# Designing a minibinder against a DUF7033 domain

A tyrosine on a helix stands out in this site, with an aspartate about one turn before it and a lysine about one turn after. Nearby lie a short strand and a patch of aromatic side chains. The target is a DUF7033 domain-containing protein from Thermotogae.

Target sequence: MKNETINIHPLDVKNYIEKHLNNIFEENIKIDVDEKRNTYIINKIKEVEIYDFWNKEDEELLKDFENYSFKGDCIGTIFFFLSGFWEYTHTYLKDNFGRFPAIESFQYKKNVLEEPVADILIDKLSKELNLTYKNFYTRKNVFITHDVDILQGFKGFRFMRSLVGDVLKRKKYL

Starting binder, 77 residues: SRDITIEDDGVTIRVDDDDVIVFRNDRRVFEYRREDVDEDGSRRPVIVLVAFYLIFITPDGDVFILGSDGSIFVFRS

Folding the sequences together gives this model.
Amino acid sequence: MKNETINIHPLDVKNYIEKHLNNIFEENIKIDVDEKRNTYIINKIKEVEIYDFWNKEDEELLKDFENYSFKGDCIGTIFFFLSGFWEYTHTYLKDNFGRFPAIESFQYKKNVLEEPVADILIDKLSKELNLTYKNFYTRKNVFITHDVDILQGFKGFRFMRSLVGDVLKRKKYL
Amino acid sequence: SRDITIEDDGVTIRVDDDDVIVFRNDRRVFEYRREDVDEDGSRRPVIVLVAFYLIFITPDGDVFILGSDGSIFVFRS
């Protein structure tokens, strides 16, 4: 039983992923939600059933993840890995030391530790939808107000490790 | 000042010492008071997705905001 307050809706998941993909690809990507069918529809070509991973228990997540997706939901699966949802929900519930050990990672438990699952899914989408990667894309903004040590709590979070490198190269402050 | 405002495509996120507030097209759609604690004195963790931003609020009151464009903002309690 989860103790955290989770407020995630498919309409916002599709908006998040849509904007992310449009930053990567030359083509305009549109994701719609069909509420009656409970599906994401991608460029009116690909339809996948929504997997609401934020409502699942750990055992269900581990069981339902096969072949690089949660029951075929590439949109939800990309978001799961980009967001660090597993790390966040397990770091703050199980370990008061602010560290997330690799053996507790979803990637370790599903034997995908050395595989960038989100990138693999995005690449599969690009081939299925005949998409072209941009040569240049929107510059990332990283703003850390006080303490780099905060990022250590996401140690198994590959997205965060990439951003630490970007912070060292950026001079922007707010 | 530790205050910050993120404005992007009709979404406004304001974080200060006391609150995290999100507006969508000038309507307040999310509000969290960082002083609110559970019965045992801890803060309930929060995960909120609003349009293009994922907001994490930790039991210690730290705020992480991840933008879909790869932007990241971190506020220590």

All structures and outcomes here come from computer prediction, with nothing measured at the bench. Mutations are always in the binder, and the residues they touch belong to the target. Each candidate is built from the current lead and compared with it.

Candidate 1. Phe52 to Trp comes with Asp69 to Arg. Phe52 rests against the target's Asn15 and Lys19, while Asp69 grazes Asn23 and Lys140. Predicted binding is weaker, and no reliable pose emerges. A positive charge near Lys140 may be unwelcome, though the mutations are not separated.

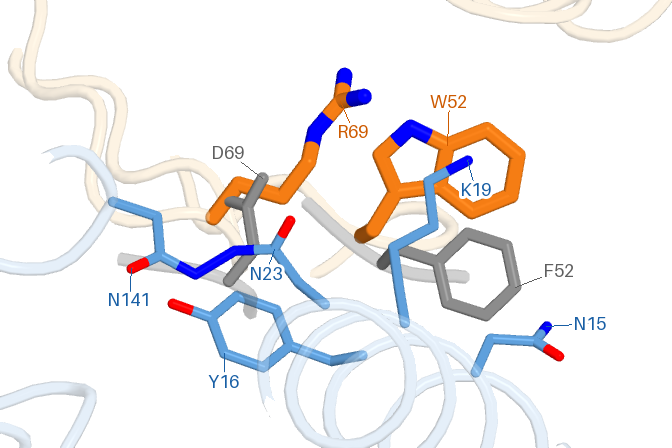
Phe52 to Trp and Asp69 to Arg near the target's Asn15, Lys19 and Asn23, with old side chains gray, new ones orange and target residues blue. In every panel, a dashed line is a polar contact in that particular model; the text goes by what most predictions agree on, which may be fewer bonds.

Candidate 2. Arg24 to Phe and Ala51 to Gly both concern the target's Asp12, which forms a salt bridge with Arg24 and a hydrogen bond with Ala51's backbone. Predicted binding is much weaker, with no trustworthy pose. Phenylalanine cannot pair with the charge, and glycine may loosen the loop.

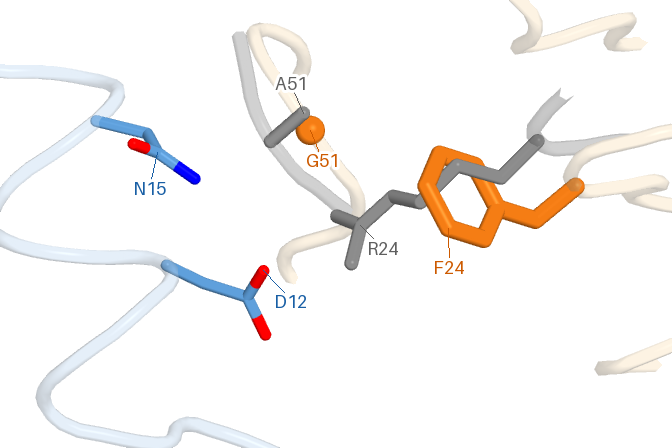
Arg24 to Phe and Ala51 to Gly beside the target's Asp12 and Asn15.

Candidate 3. Ile47 to Val shortens a strand residue that bonds backbone to backbone with the target's Thr5 and Asn7 and nestles against Ile6, Phe85 and Tyr88. The result is weaker predicted binding and an uncertain pose. The missing methyl group probably helps fill this hydrophobic patch.

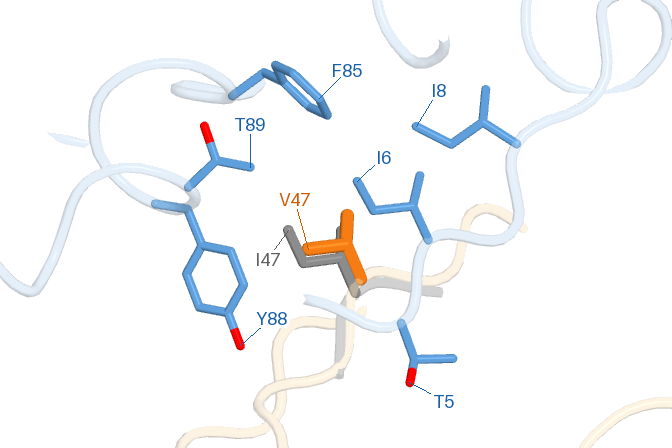
Ile47 to Val among the target's Ile6, Phe85 and Tyr88.

Candidate 4. Pro59 to Ser alters a loop residue lying against the target's Tyr92. Predicted binding is about the same. Serine only brushes Asp95, and binder Ile72 loses touch with Leu163. The proline contact seems dispensable, and the lead stays.

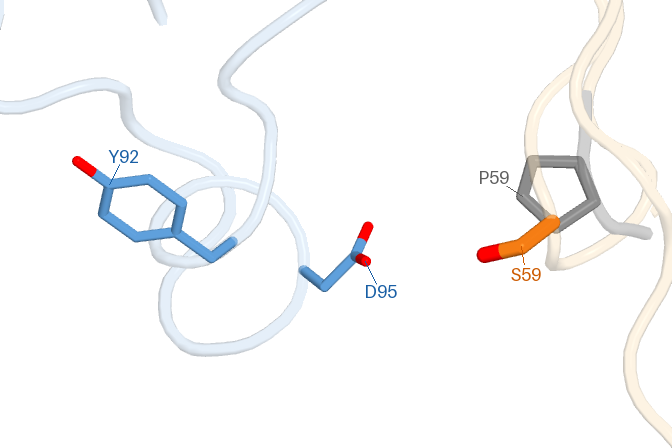
Pro59 to Ser near the target's Tyr92 and Asp95.

Candidate 5. Phe56 to Tyr joins Val74 to Lys. Phe56 leans on the target's Tyr88; Val74 hydrogen-bonds through its backbone to Phe143 and Thr145 and touches Ile150. Predicted binding hardly changes, so neither mutation is kept. The pose shifts, Tyr56 adds a hydrogen bond to the target's Ser83 backbone, and Lys74 only skims Asp147 and Val148. A gain and a loss may cancel.

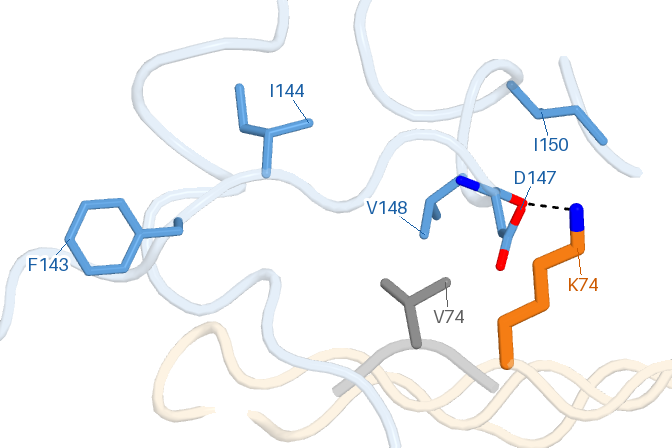
Val74 to Lys near the target's Phe143, Asp147 and Ile150.

Candidate 6. Phe56 to Tyr returns, this time with Ser68 to Ala. Phe56 touches the target's Tyr88, and Ser68 sits against Tyr16 with a backbone bond to His20. Predicted binding is stronger, and this becomes the current lead. Those contacts survive, Tyr56 also packs against Ser83 and bonds to its backbone, and Ala68 reaches Lys19. The added hydroxyl and the less polar loop residue could each contribute.

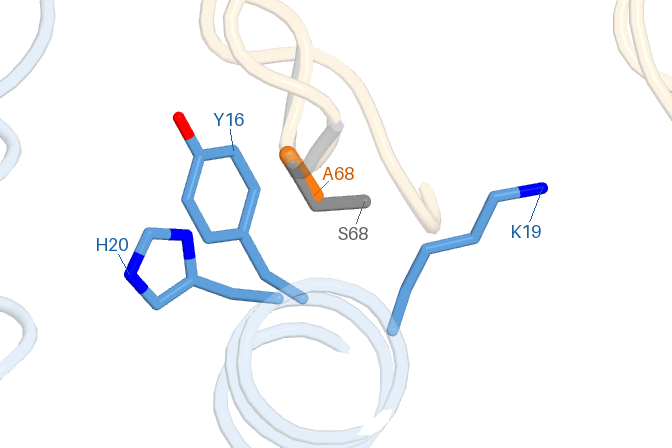
Ser68 to Ala beside the target's Tyr16, Lys19 and His20.

Candidate 7. Glu7 to Lys is paired with Ser71 to Pro. Glu7 has no lasting target contact, and Ser71 lightly touches Lys140 and Asn141. Binding is predicted to be far weaker, without a dependable pose. Proline may distort its strand, but the charge reversal could matter too.

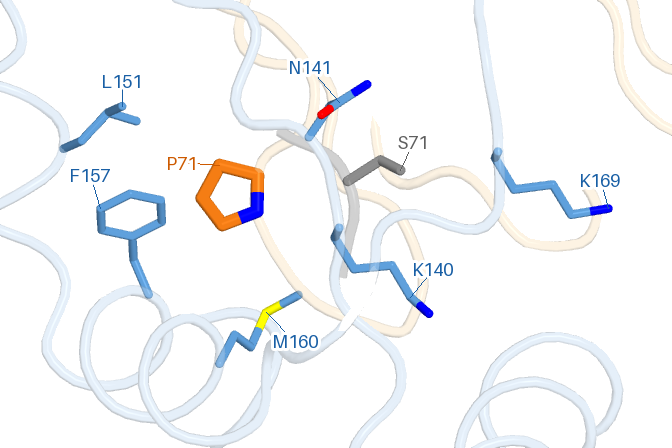
Ser71 to Pro, overlaid on the earlier design's pose, near the target's Lys140 and Asn141.

Candidate 8. Ile47 to Trp enlarges the side chain facing the target's Ile6, Phe85 and Tyr88. Predicted binding is much weaker, and the pose is unresolved. Taken with the valine result, this suggests a snug space that suits isoleucine's size and shape.

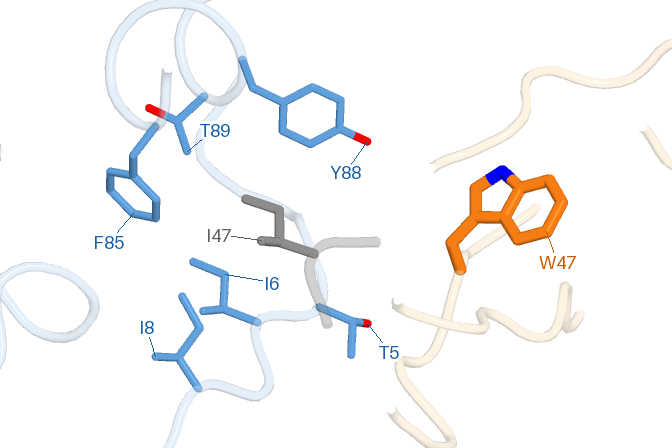
Ile47 to Trp, overlaid on the earlier design's pose, among the target's Ile6, Phe85 and Tyr88.

Candidate 9. Leu49 to Phe accompanies Ala51 to Asn. Leu49 pairs with the target's Asn7 backbone and tucks among Ile8, Asp12, Val13, Tyr16 and Phe79; Ala51's backbone bonds to Asp12. Far weaker predicted binding follows, with no credible pose. A rigid ring may crowd leucine's pocket, although the asparagine's share is unknown.

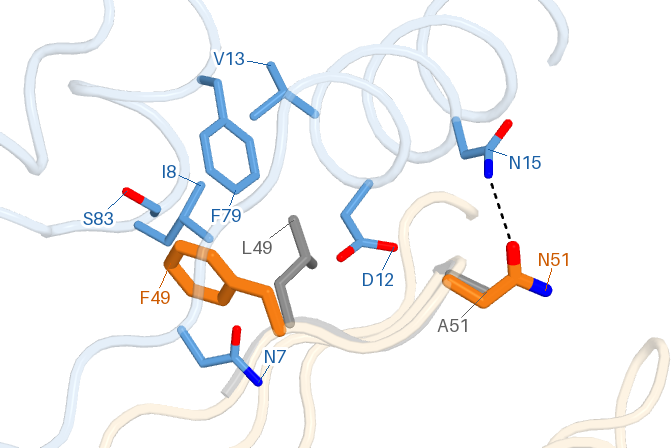
Leu49 to Phe and Ala51 to Asn near the target's Ile8, Asp12, Asn15 and Phe79.

Candidate 10. Asp69 to Asn neutralizes a loop residue that now rests on the target's Lys140. Predicted binding comes out weaker. The binder shifts, Asn69 just grazes Asn23, and binder Asp8 loses its salt bridge to Lys19. Since the shape changes so little, the negative charge is probably what helps.

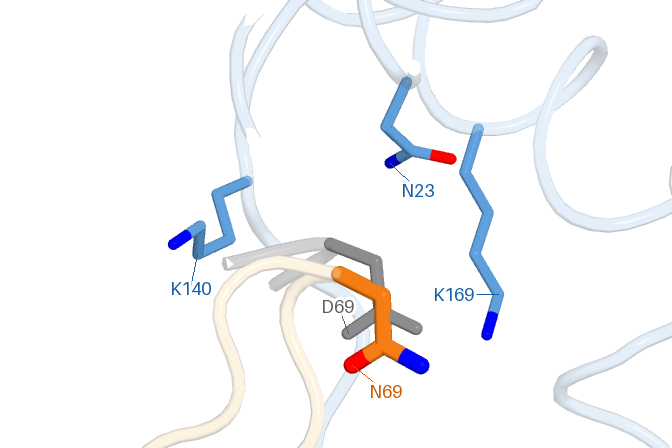
Asp69 to Asn near the target's Asn23 and Lys140.

Candidate 11. Phe52 to Trp is combined with Tyr53 to Val. Phe52 contacts the target's Asn15 and Lys19, while Tyr53 scarcely meets Tyr16. Predicted binding is essentially unchanged, and the lead stands. Trp52 retains only Lys19, Val53 stays marginal, and binder Leu66 loses its backbone bond to Tyr16. Tryptophan appears tolerable here, which points to Arg69 as the likelier problem in candidate 1.

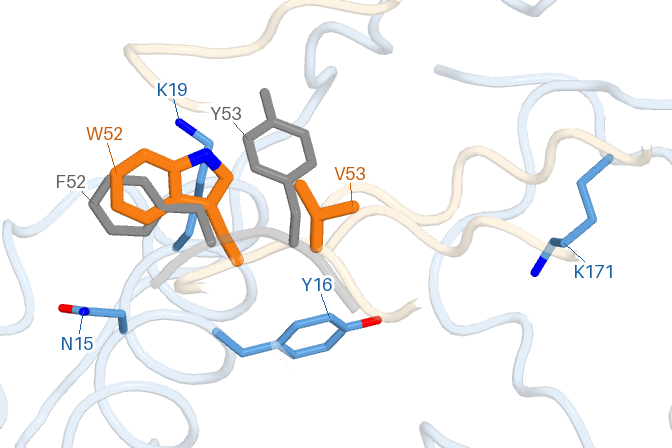
Phe52 to Trp and Tyr53 to Val near the target's Asn15, Tyr16 and Lys19.

Candidate 12. Asp3 to Lys and Glu7 to Pro replace residues with no steady hold on the target. Predicted binding is weaker. Neither replacement gains a contact, but the pose moves and binder Asp8's salt bridge to Lys19 disappears. Proline may disturb the first strand, or the lost negative charge may matter.

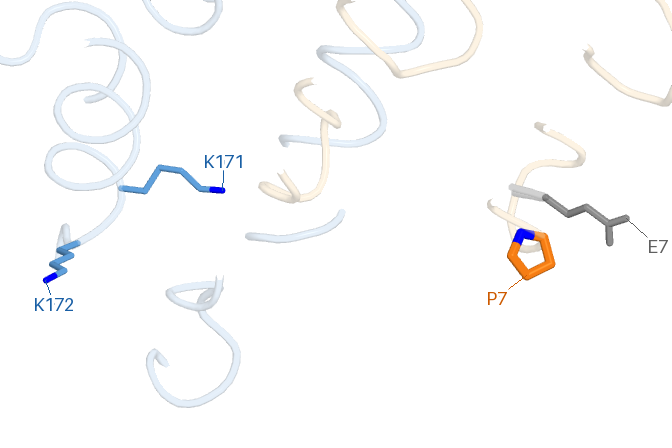
Glu7 to Pro with the target's Lys171 and Lys172.

Candidate 13. Leu49 to His comes with Asp69 to Thr. Leu49 fills the pocket lined by the target's Ile8, Val13, Tyr16 and Phe79, and Asp69 touches Lys140. The prediction is for much weaker binding, with no settled pose. Burying a polar ring and removing the charge beside Lys140 are both plausible costs.

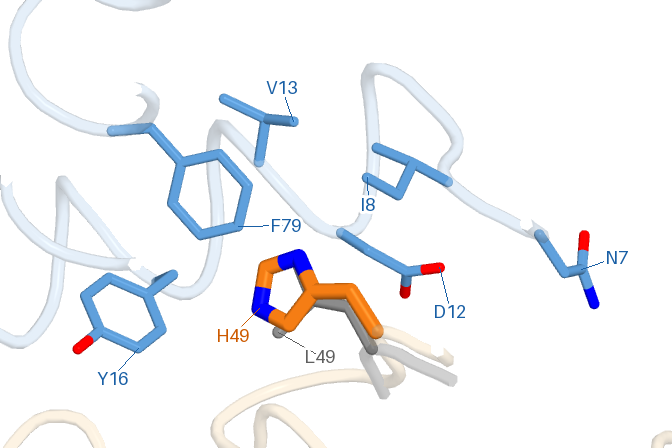
Leu49 to His among the target's Ile8, Val13, Tyr16 and Phe79.

Candidate 14. Arg33 to Asp reverses a charge on a strand residue with no regular target contact. Predicted binding is stronger, making this the current lead. Asp33 also stays clear of the target, while binder Arg2 gains a hydrogen bond to His146 and binder Pro59 settles against Tyr92. The effect seems indirect, and local contacts do not explain it.

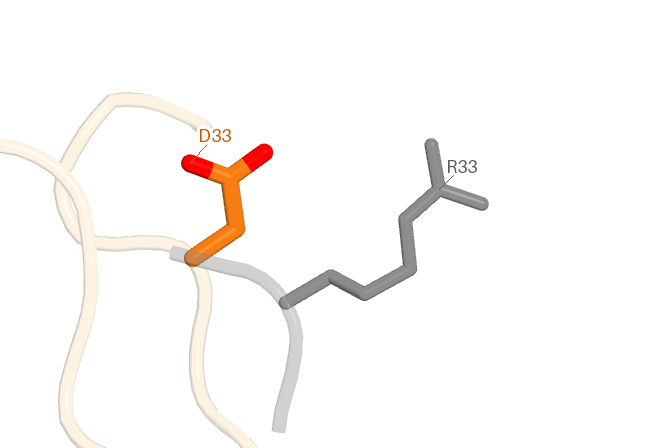
Arg33 to Asp, with no target residue close enough to draw.

Candidate 15. Ile47 to Thr joins Leu66 to Arg. Ile47 occupies the target's Ile6, Phe85 and Tyr88 patch; Leu66 touches Met160 and bonds through its backbone to Tyr16. Predicted binding is far weaker. In a shifted pose, Thr47 keeps the strand pairing but loses Tyr88, as do the backbones of binder Val46 and Ile57. Arg66 instead hydrogen-bonds to the target's Leu82, Ser83 and Tyr88. These polar contacts apparently cannot compensate for replacing hydrophobic side chains.

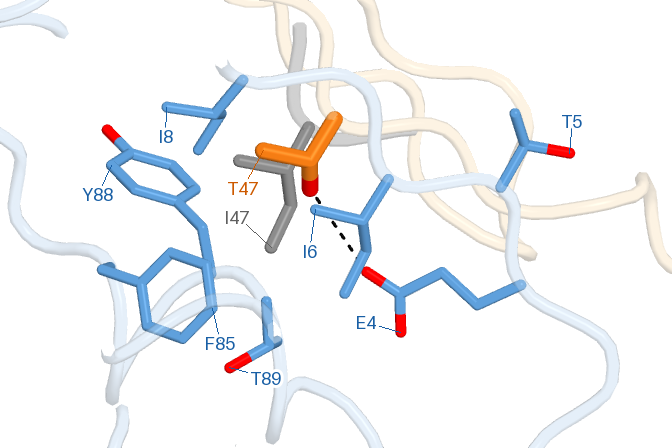
Ile47 to Thr near the target's Ile6, Phe85 and Tyr88.

Candidate 16. Pro45 to Met is paired with Ala51 to Asn. Pro45 touches the target's Glu4 and Leu93 and pairs with Thr5's backbone; Ala51's backbone bonds to Asp12. Predicted binding is much stronger, and both mutations are kept. The pose shifts: Met45 extends the backbone pairing to the target's Asn3, and Asn51 adds a hydrogen bond to Asn15. Binder Ser42 and Phe64 gain Asn3 and Tyr88 respectively, while Arg2, Asp8 and Val46 lose contacts. Methionine supplies the backbone NH that proline lacks, which may lengthen the shared sheet, but neither mutation is tested alone. Asn51's presence here makes Phe49 the likelier culprit in candidate 9.

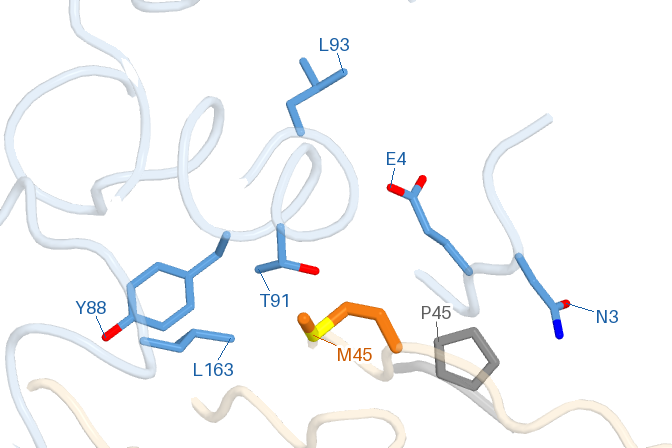
Pro45 to Met near the target's Asn3, Glu4 and Leu93.

Candidate 16 is the best design overall, with a confidently modelled interface and far stronger predicted binding than the start. It carries Arg33 to Asp, Pro45 to Met, Ala51 to Asn, Phe56 to Tyr and Ser68 to Ala.

Final sequence: SRDITIEDDGVTIRVDDDDVIVFRNDRRVFEYDREDVDEDGSRRMVIVLVNFYLIYITPDGDVFILGADGSIFVFRS

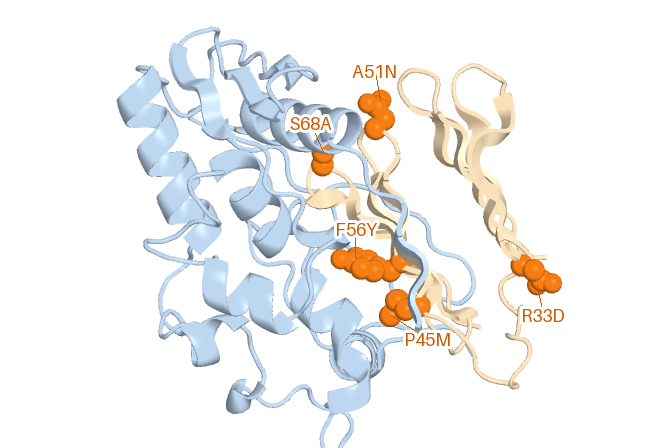
The final complex, with the target pale blue, the binder pale orange and side chains that differ from the start as orange spheres.

The predictions favor a binder strand that pairs with the target's Asn3, Thr5 and Asn7, with a free backbone NH at binder position 45. That strand carries the hydrophobic anchors: Ile47 against the target's Ile6 and Phe85, and Leu49 among Ile8, Val13, Tyr16 and Phe79.

Around this core, the favored design offers Arg24 to the target's Asp12, Asn51 to Asn15, an aromatic ring at 52 to Lys19, and Asp69 to Lys140. Tyr56 bonds to the backbone of the target's Ser83 and Phe85, while small Ala68 fits against Tyr16. Most of these preferences rest on paired mutations and remain tentative.

The predictions discourage resizing Ile47 or neutralizing Asp69. Less directly, they argue against rings at 49, polar replacements at 47 and 66, and new prolines within the binder's strands.